# Interface substitutions in a minibinder against an S-protein homolog

The target, an S-protein homolog from Maleae, has the sequence: MSDAVTVVIENYLWDQSGDSPLKVHCKSKDDDLGVHAVPLADSYEFKFHPNIFRTTLFYCSFEWPGQFHHFDIYDQGRDGGCVLDESVCLWRIQVNGPCRFNGYTGSYDLLYAWKD

The starting design is a 73-residue minibinder: QRYLDRPLTLDDLDELMRAEPPAGMREFIERLQAAARATGDPNAPAPVDDSPAAQRVYRVLQREYAFLLRRRQ

Here is the predicted structure of the unmutated complex.
Amino acid sequence: MSDAVTVVIENYLWDQSGDSPLKVHCKSKDDDLGVHAVPLADSYEFKFHPNIFRTTLFYCSFEWPGQFHHFDIYDQGRDGGCVLDESVCLWRIQVNGPCRFNGYTGSYDLLYAWKD
Amino acid sequence: QRYLDRPLTLDDLDELMRAEPPAGMREFIERLQAAARATGDPNAPAPVDDSPAAQRVYRVLQREYAFLLRRRQ
Repeated sequence: MSDAVTVVIENYLWDQSGDSPLKVHCKSKDDDLGVHAVPLADSYEFKFHPNIFRTTLFYCSFEWPGQFHHFDIYDQGRDGGCVLDESVCLWRIQVNGPCRFNGYTGSYDLLYAWKD
Repeated sequence: QRYLDRPLTLDDLDELMRAEPPAGMREFIERLQAAARATGDPNAPAPVDDSPAAQRVYRVLQREYAFLLRRRQ
């Protein structure tokens, strides 16, 4: 049994109008985690054990007024155990793309483009 | 340390503003600055209301300030 990894998805949509939350829907090969409404500055998290073949994948849709995007929020090859000493992958959802915390630099500097 | 483990003071809020936060976050910081100035003690922690929404934003500010401190090392 591998150590568990926690993915944290934070609504960082500060400059969007209205009070509509970020709707997040994540799935893996075996699981559908359902739709979660995440208010501004709040987070949705889920925990899993990455598989021994290093192929674990969670893919998600992200929706807010006028916007609908996709991104693989966890790709074991890309992300591994994320912040190794805490086994946590910290993501900010921004309009221009999701941005992950980089444990090596101590900042949110891993900006990715939406997968459309 | 991902979060500041003490309350934010007026000086902390001024530094957060200098980092040019997003407009919505800036508006929240301005309200905290005003509340802190109203206490008459520049070293006192900035008061924050206890609503869940305000507490979520305050916690984000504590994280943002912790990031600023780490980048100075």

The site spans both loops and strands of the target. Its loops supply Y12, W14, D15, P39 and L40, while the strand residues include E10, A41, D42, L90, R92, F101 and Y108. The binder meets this surface mainly through its third helix and through positions 22 to 25, where a loop enters its second helix.

All structures and binding outcomes here are computed predictions, not experimental measurements. Each candidate is made from the best design so far, the incumbent, and compared with it.

## 1. G to A at position 24

Carrying G to A at position 24, the binder is predicted to interact more weakly with the target than the starting design does. Binder G24, in the second helix, only grazes target W14 and D15. The candidate has no reliable pose, so any need for glycine's small size or backbone freedom is an inference. The starting design remains the incumbent.

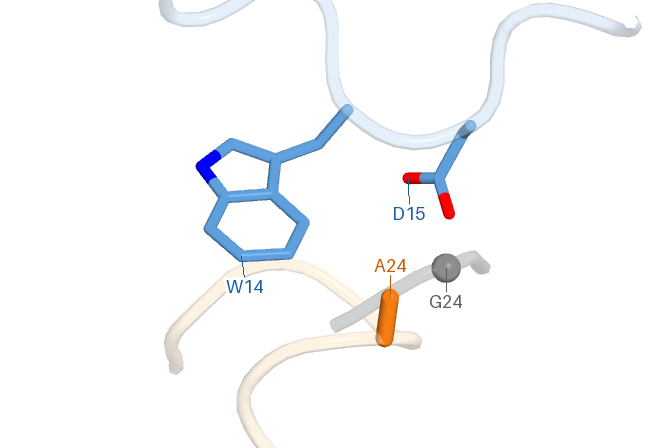
G to A at position 24, with the old residue in gray, the new in orange and target W14 and D15 in blue. These views use one predicted model apiece and draw its polar contacts as dashes; some don't hold up in repeat predictions, and the text doesn't count them.

## 2. V to Y at position 57 and R to M at position 63

Two substitutions are made in the third helix, V to Y at position 57 and R to M at position 63, and the predicted outcome is improved binding. Valine rests against target W14, whereas the larger tyrosine also reaches L40 and A41. Binder R63 forms a salt bridge with target E10 but lies near the like charge of R92; methionine removes both interactions and only brushes E10. Binder V60 also gains contact with target W14, and binder R71 with target G106.

Broader packing and relief of repulsion are both plausible causes, but neither substitution is tested alone. Both are carried forward.

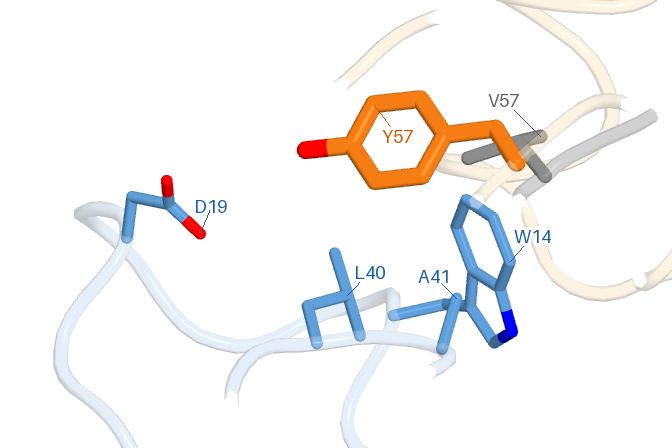
V to Y at position 57, with target W14, D19, L40 and A41.

## 3. A to V at position 23 and M to S at position 25

If A to V at position 23 and M to S at position 25 are introduced, binding is expected to weaken greatly. In the incumbent's second helix, the backbone of A23 hydrogen-bonds to target D15, and M25 lies against target Y12 and W14. The candidate cannot be placed with confidence. Serine may forfeit nonpolar packing, and branched valine may disturb the helix, but their effects cannot be separated. Neither is kept.

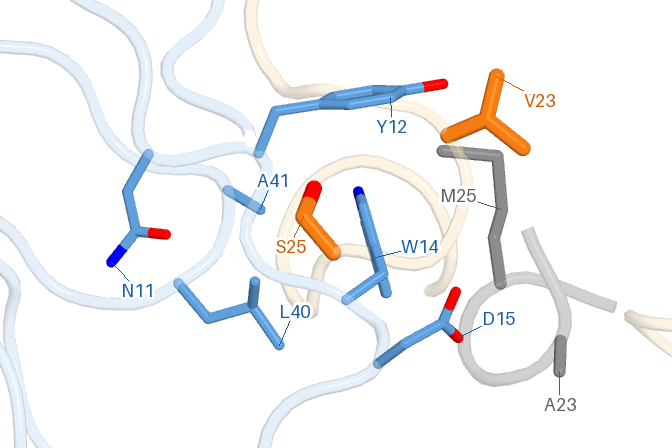
A to V at position 23 and M to S at position 25, laid onto the incumbent's pose near target Y12, W14 and D15.

## 4. Y to H at position 57

The substitution Y to H at position 57 is predicted to be strongly affinity-lowering. Binder Y57 spans target W14, L40 and A41, and no dependable pose emerges with histidine in its place. The smaller, more polar ring probably suits this hydrophobic patch less well, and tyrosine stays.

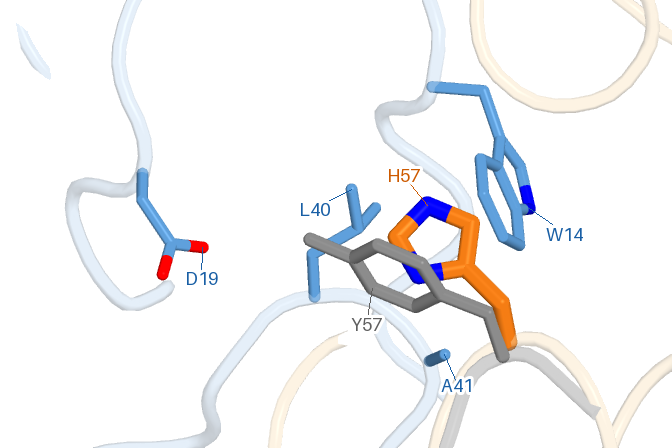
Y to H at position 57, laid onto the incumbent's pose beside target W14, D19, L40 and A41.

## 5. P to F at position 22

With P to F at position 22, the modelled interaction is far weaker than the incumbent's. Binder P22, in the loop before the second helix, nestles against target Y12 and W14. Phenylalanine could in principle stack with these rings, yet the candidate's placement is uncertain. Proline's compact shape or its restraint of the backbone may matter more, and it is retained.

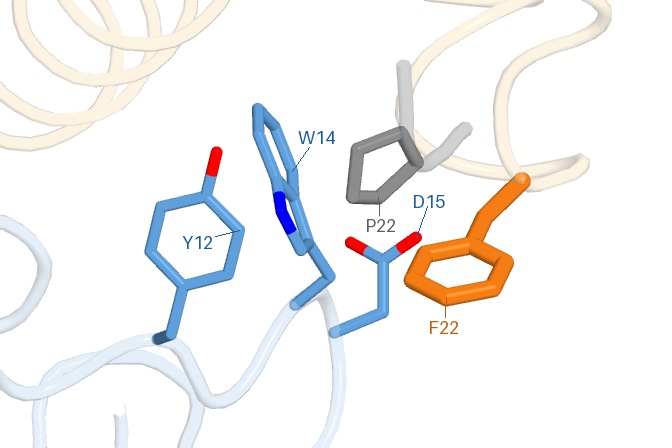
P to F at position 22, with target Y12, W14 and D15.

## 6. P to Y at position 22

The binder receives P to Y at position 22, and the computed outcome is a steep decline in binding. Again, proline's packing against target Y12 and W14 gives way to an unresolved arrangement. The added hydroxyl offers no rescue, suggesting that both aromatic residues share a problem of bulk or loop geometry. The incumbent stands.

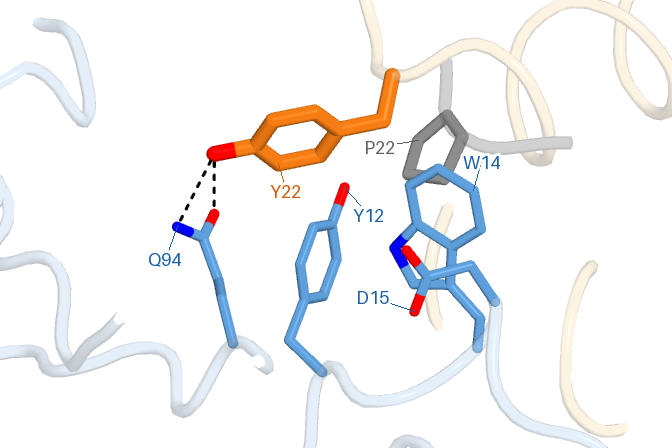
P to Y at position 22, with target Y12, W14, D15 and Q94.

## 7. F to M at position 67

If F to M at position 67 is introduced, binding is predicted to improve. Both side chains reach from the third helix to target F101 and Y108. Elsewhere, binder R2 gains a salt bridge with target E86, while binder R71 loses contact with target G106. Flexible methionine may fit the aromatic pair more comfortably, although the unchanged local partners leave the cause open. This candidate becomes the incumbent.

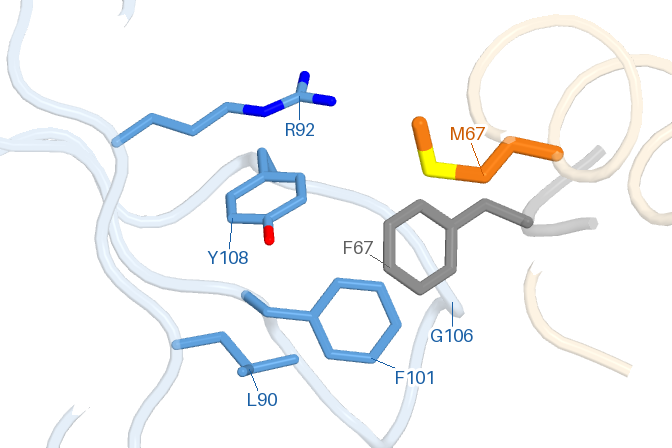
F to M at position 67, with target L90, R92, F101, G106 and Y108.

## 8. A to K at position 23

The substitution A to K at position 23 is classed by prediction as affinity-preserving. Either residue hydrogen-bonds to target D15 through its backbone, and lysine adds no salt bridge despite its complementary charge. A contact made by the main chain plausibly explains this tolerance. The incumbent keeps alanine.

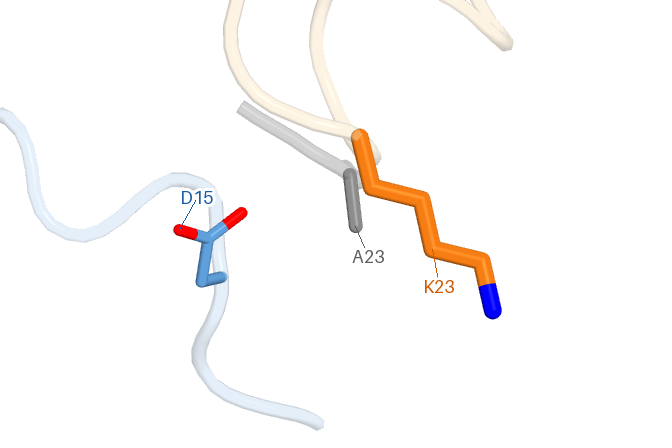
A to K at position 23, with target D15.

## 9. M to E at position 63

Carrying M to E at position 63, the binder forms a predicted interaction far stronger than the incumbent's. Binder M63 has no persistent partner. Glutamate forms a salt bridge with target R92 and both hydrogen-bonds to and packs against target Y108. Binder R70 also gains a hydrogen bond to the backbone of target G106.

The new carboxylate lies near the like charge of target E10, but the added interactions appear to outweigh that cost. The substitution is carried forward, reversing the charge this position holds in the starting design.

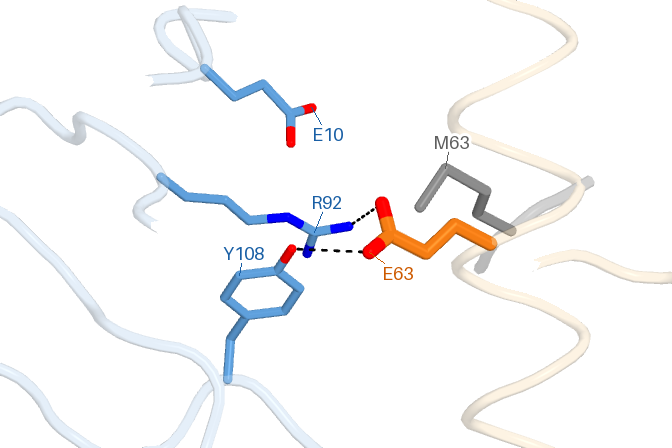
M to E at position 63, with target E10, R92 and Y108.

## 10. G to V at position 24

The substitution G to V at position 24 is made, and predicted binding declines sharply. In the incumbent, the backbones of both A23 and G24 hydrogen-bond to target D15. Valine gains packing against target W14, but these bonds disappear. Its side chain probably displaces the start of the helix from the aspartate, and glycine is retained.

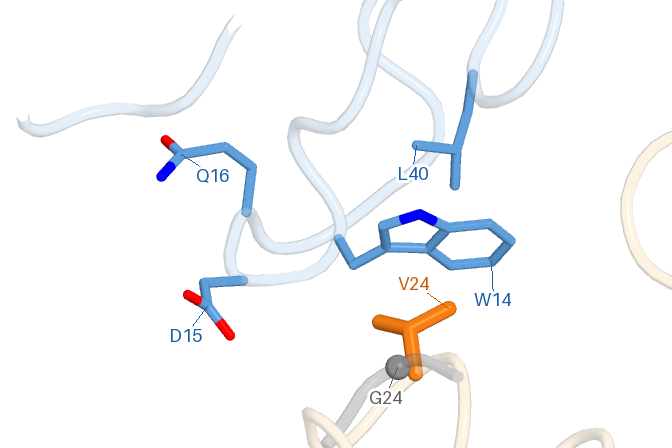
G to V at position 24, with target W14, D15, Q16 and L40.

## 11. G to M at position 24 and R to M at position 70

If G to M at position 24 and R to M at position 70 are introduced together, binding is expected to become much weaker. Binder M24 contacts target W14, G18 and L40 and forms a backbone-to-backbone hydrogen bond with W14. However, binder positions 23 and 24 lose their bonds to target D15, and M70, in the third helix, merely skims target G106 where arginine donates a hydrogen bond. Either loss could contribute, and neither substitution is kept.

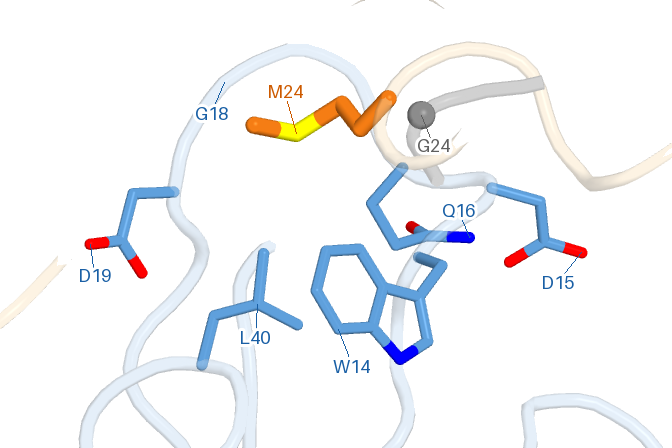
G to M at position 24, with target residues including W14, D15, G18 and L40.

## 12. V to A at position 48

The candidate with V to A at position 48 is predicted to preserve affinity. This binder loop position makes no lasting contact with the target with either residue, which probably explains why shortening it matters so little. The incumbent is unchanged.

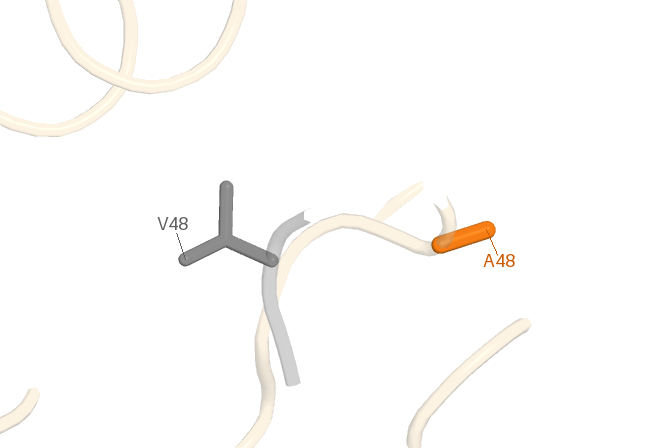
V to A at position 48, with the incumbent laid onto the new pose and no target residue near enough to draw.

## 13. E to W at position 63

With E to W at position 63, the computed interaction is much weaker than the incumbent's. Tryptophan removes the carboxylate that engages target R92 and Y108, and the candidate finds no trustworthy pose. Together with the advantage of glutamate over methionine, this suggests that the position rewards charge pairing and hydrogen bonding more than hydrophobic bulk. Glutamate stays.

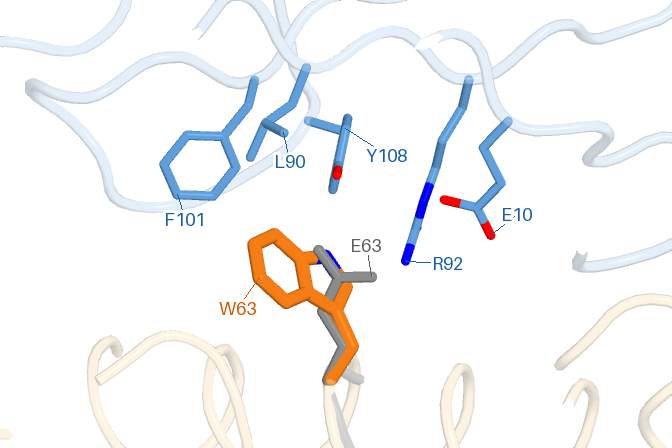
E to W at position 63, laid onto the incumbent's pose among target E10, L90, R92, F101 and Y108.

## 14. M to R at position 67

The binder receives M to R at position 67, and the predicted outcome is a decline in binding. In the incumbent, M67 lies against target S107 and Y108. Arginine keeps the contact with Y108 but brings a positive charge close to target R92. Hydrogen bonds from binder E64 to target Y12 and from binder R70 to target G106 are lost, perhaps because repulsion shifts the helix. Methionine is retained.

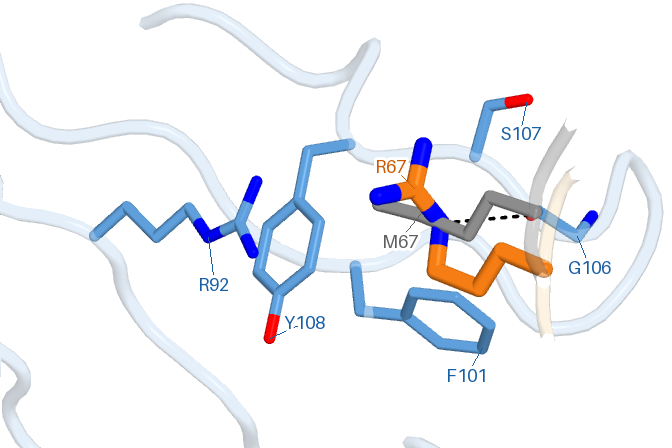
M to R at position 67, with target R92, F101, G106, S107 and Y108.

## 15. R to P at position 2 and G to A at position 24

If R to P at position 2 and G to A at position 24 are introduced, modelled binding weakens. The binder's loop residue R2 leans on target L90, whereas proline only brushes target F101. Binder A24 exchanges glycine's backbone bond to target D15 for packing against W14, and binder R70 loses its bond to target G106. The result agrees with that for alanine alone in candidate 1, although proline's share is unknown. Both substitutions are discarded.

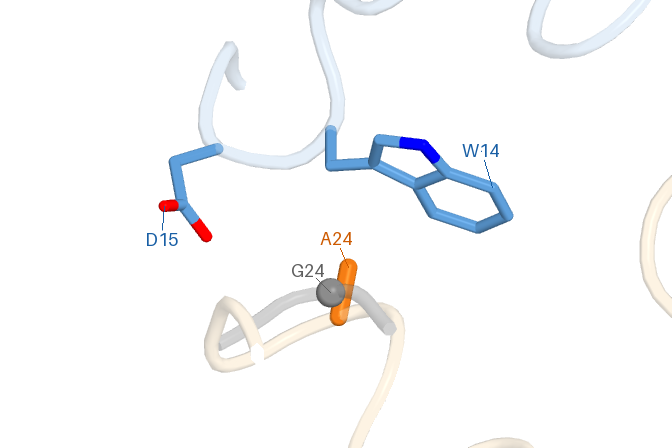
G to A at position 24, with target W14 and D15.

## 16. P to S at position 22

The substitution P to S at position 22 is predicted to lower affinity greatly. Serine gains a hydrogen bond to target D15 but gives up proline's packing against target W14. Since a small polar residue fares poorly, as the aromatic ones do, bulk alone is an unlikely explanation; proline's particular shape and rigidity fit all three results. The incumbent stands.

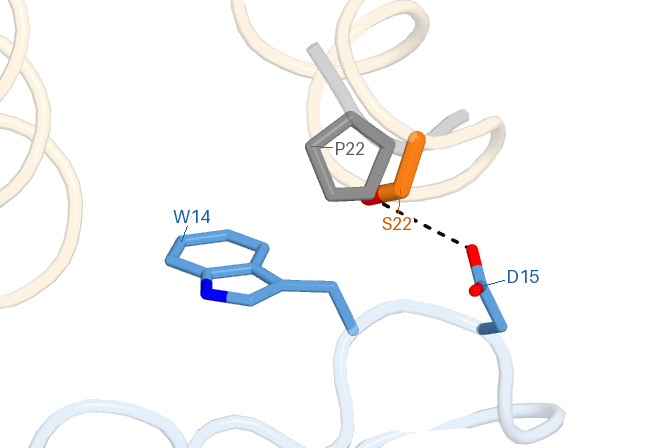
P to S at position 22, with target W14 and D15.

## The final design and what the target favors

The best design overall is candidate 9: QRYLDRPLTLDDLDELMRAEPPAGMREFIERLQAAARATGDPNAPAPVDDSPAAQRYYRVLQEEYAMLLRRRQ

It carries V to Y at position 57, R to E at position 63 by way of methionine, and F to M at position 67. Its interface is modelled with confidence, and its predicted binding is far better than that of the starting design.

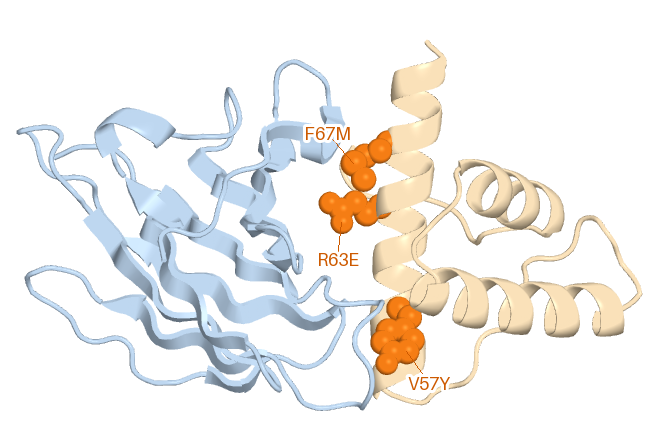
The final complex, with the target in pale blue, the binder in pale orange and side chains that differ from the start as orange spheres.

Around the target's loops, the predictions favor proline at binder position 22 against target W14, and glycine at 24, with the backbone at 23 and 24 bonded to target D15. Position 23 accepts alanine or lysine. Binder M25, Y57 and V60 provide further hydrophobic cover for target W14, with tyrosine strongly preferred to histidine at 57.

Along the strands, they favor glutamate at binder position 63 for target R92 and Y108, and a flexible nonpolar side chain at 67. Binder E64 also pairs with target R92, and binder R56 and R70 bond to the target's backbone, although none of these is varied alone.

The predictions argue against replacing binder P22, adding a side chain at 24, placing hydrophobic bulk at 63 or bringing positive charge near target R92. New packing at position 24 does not appear to repay the loss of backbone hydrogen bonds to target D15.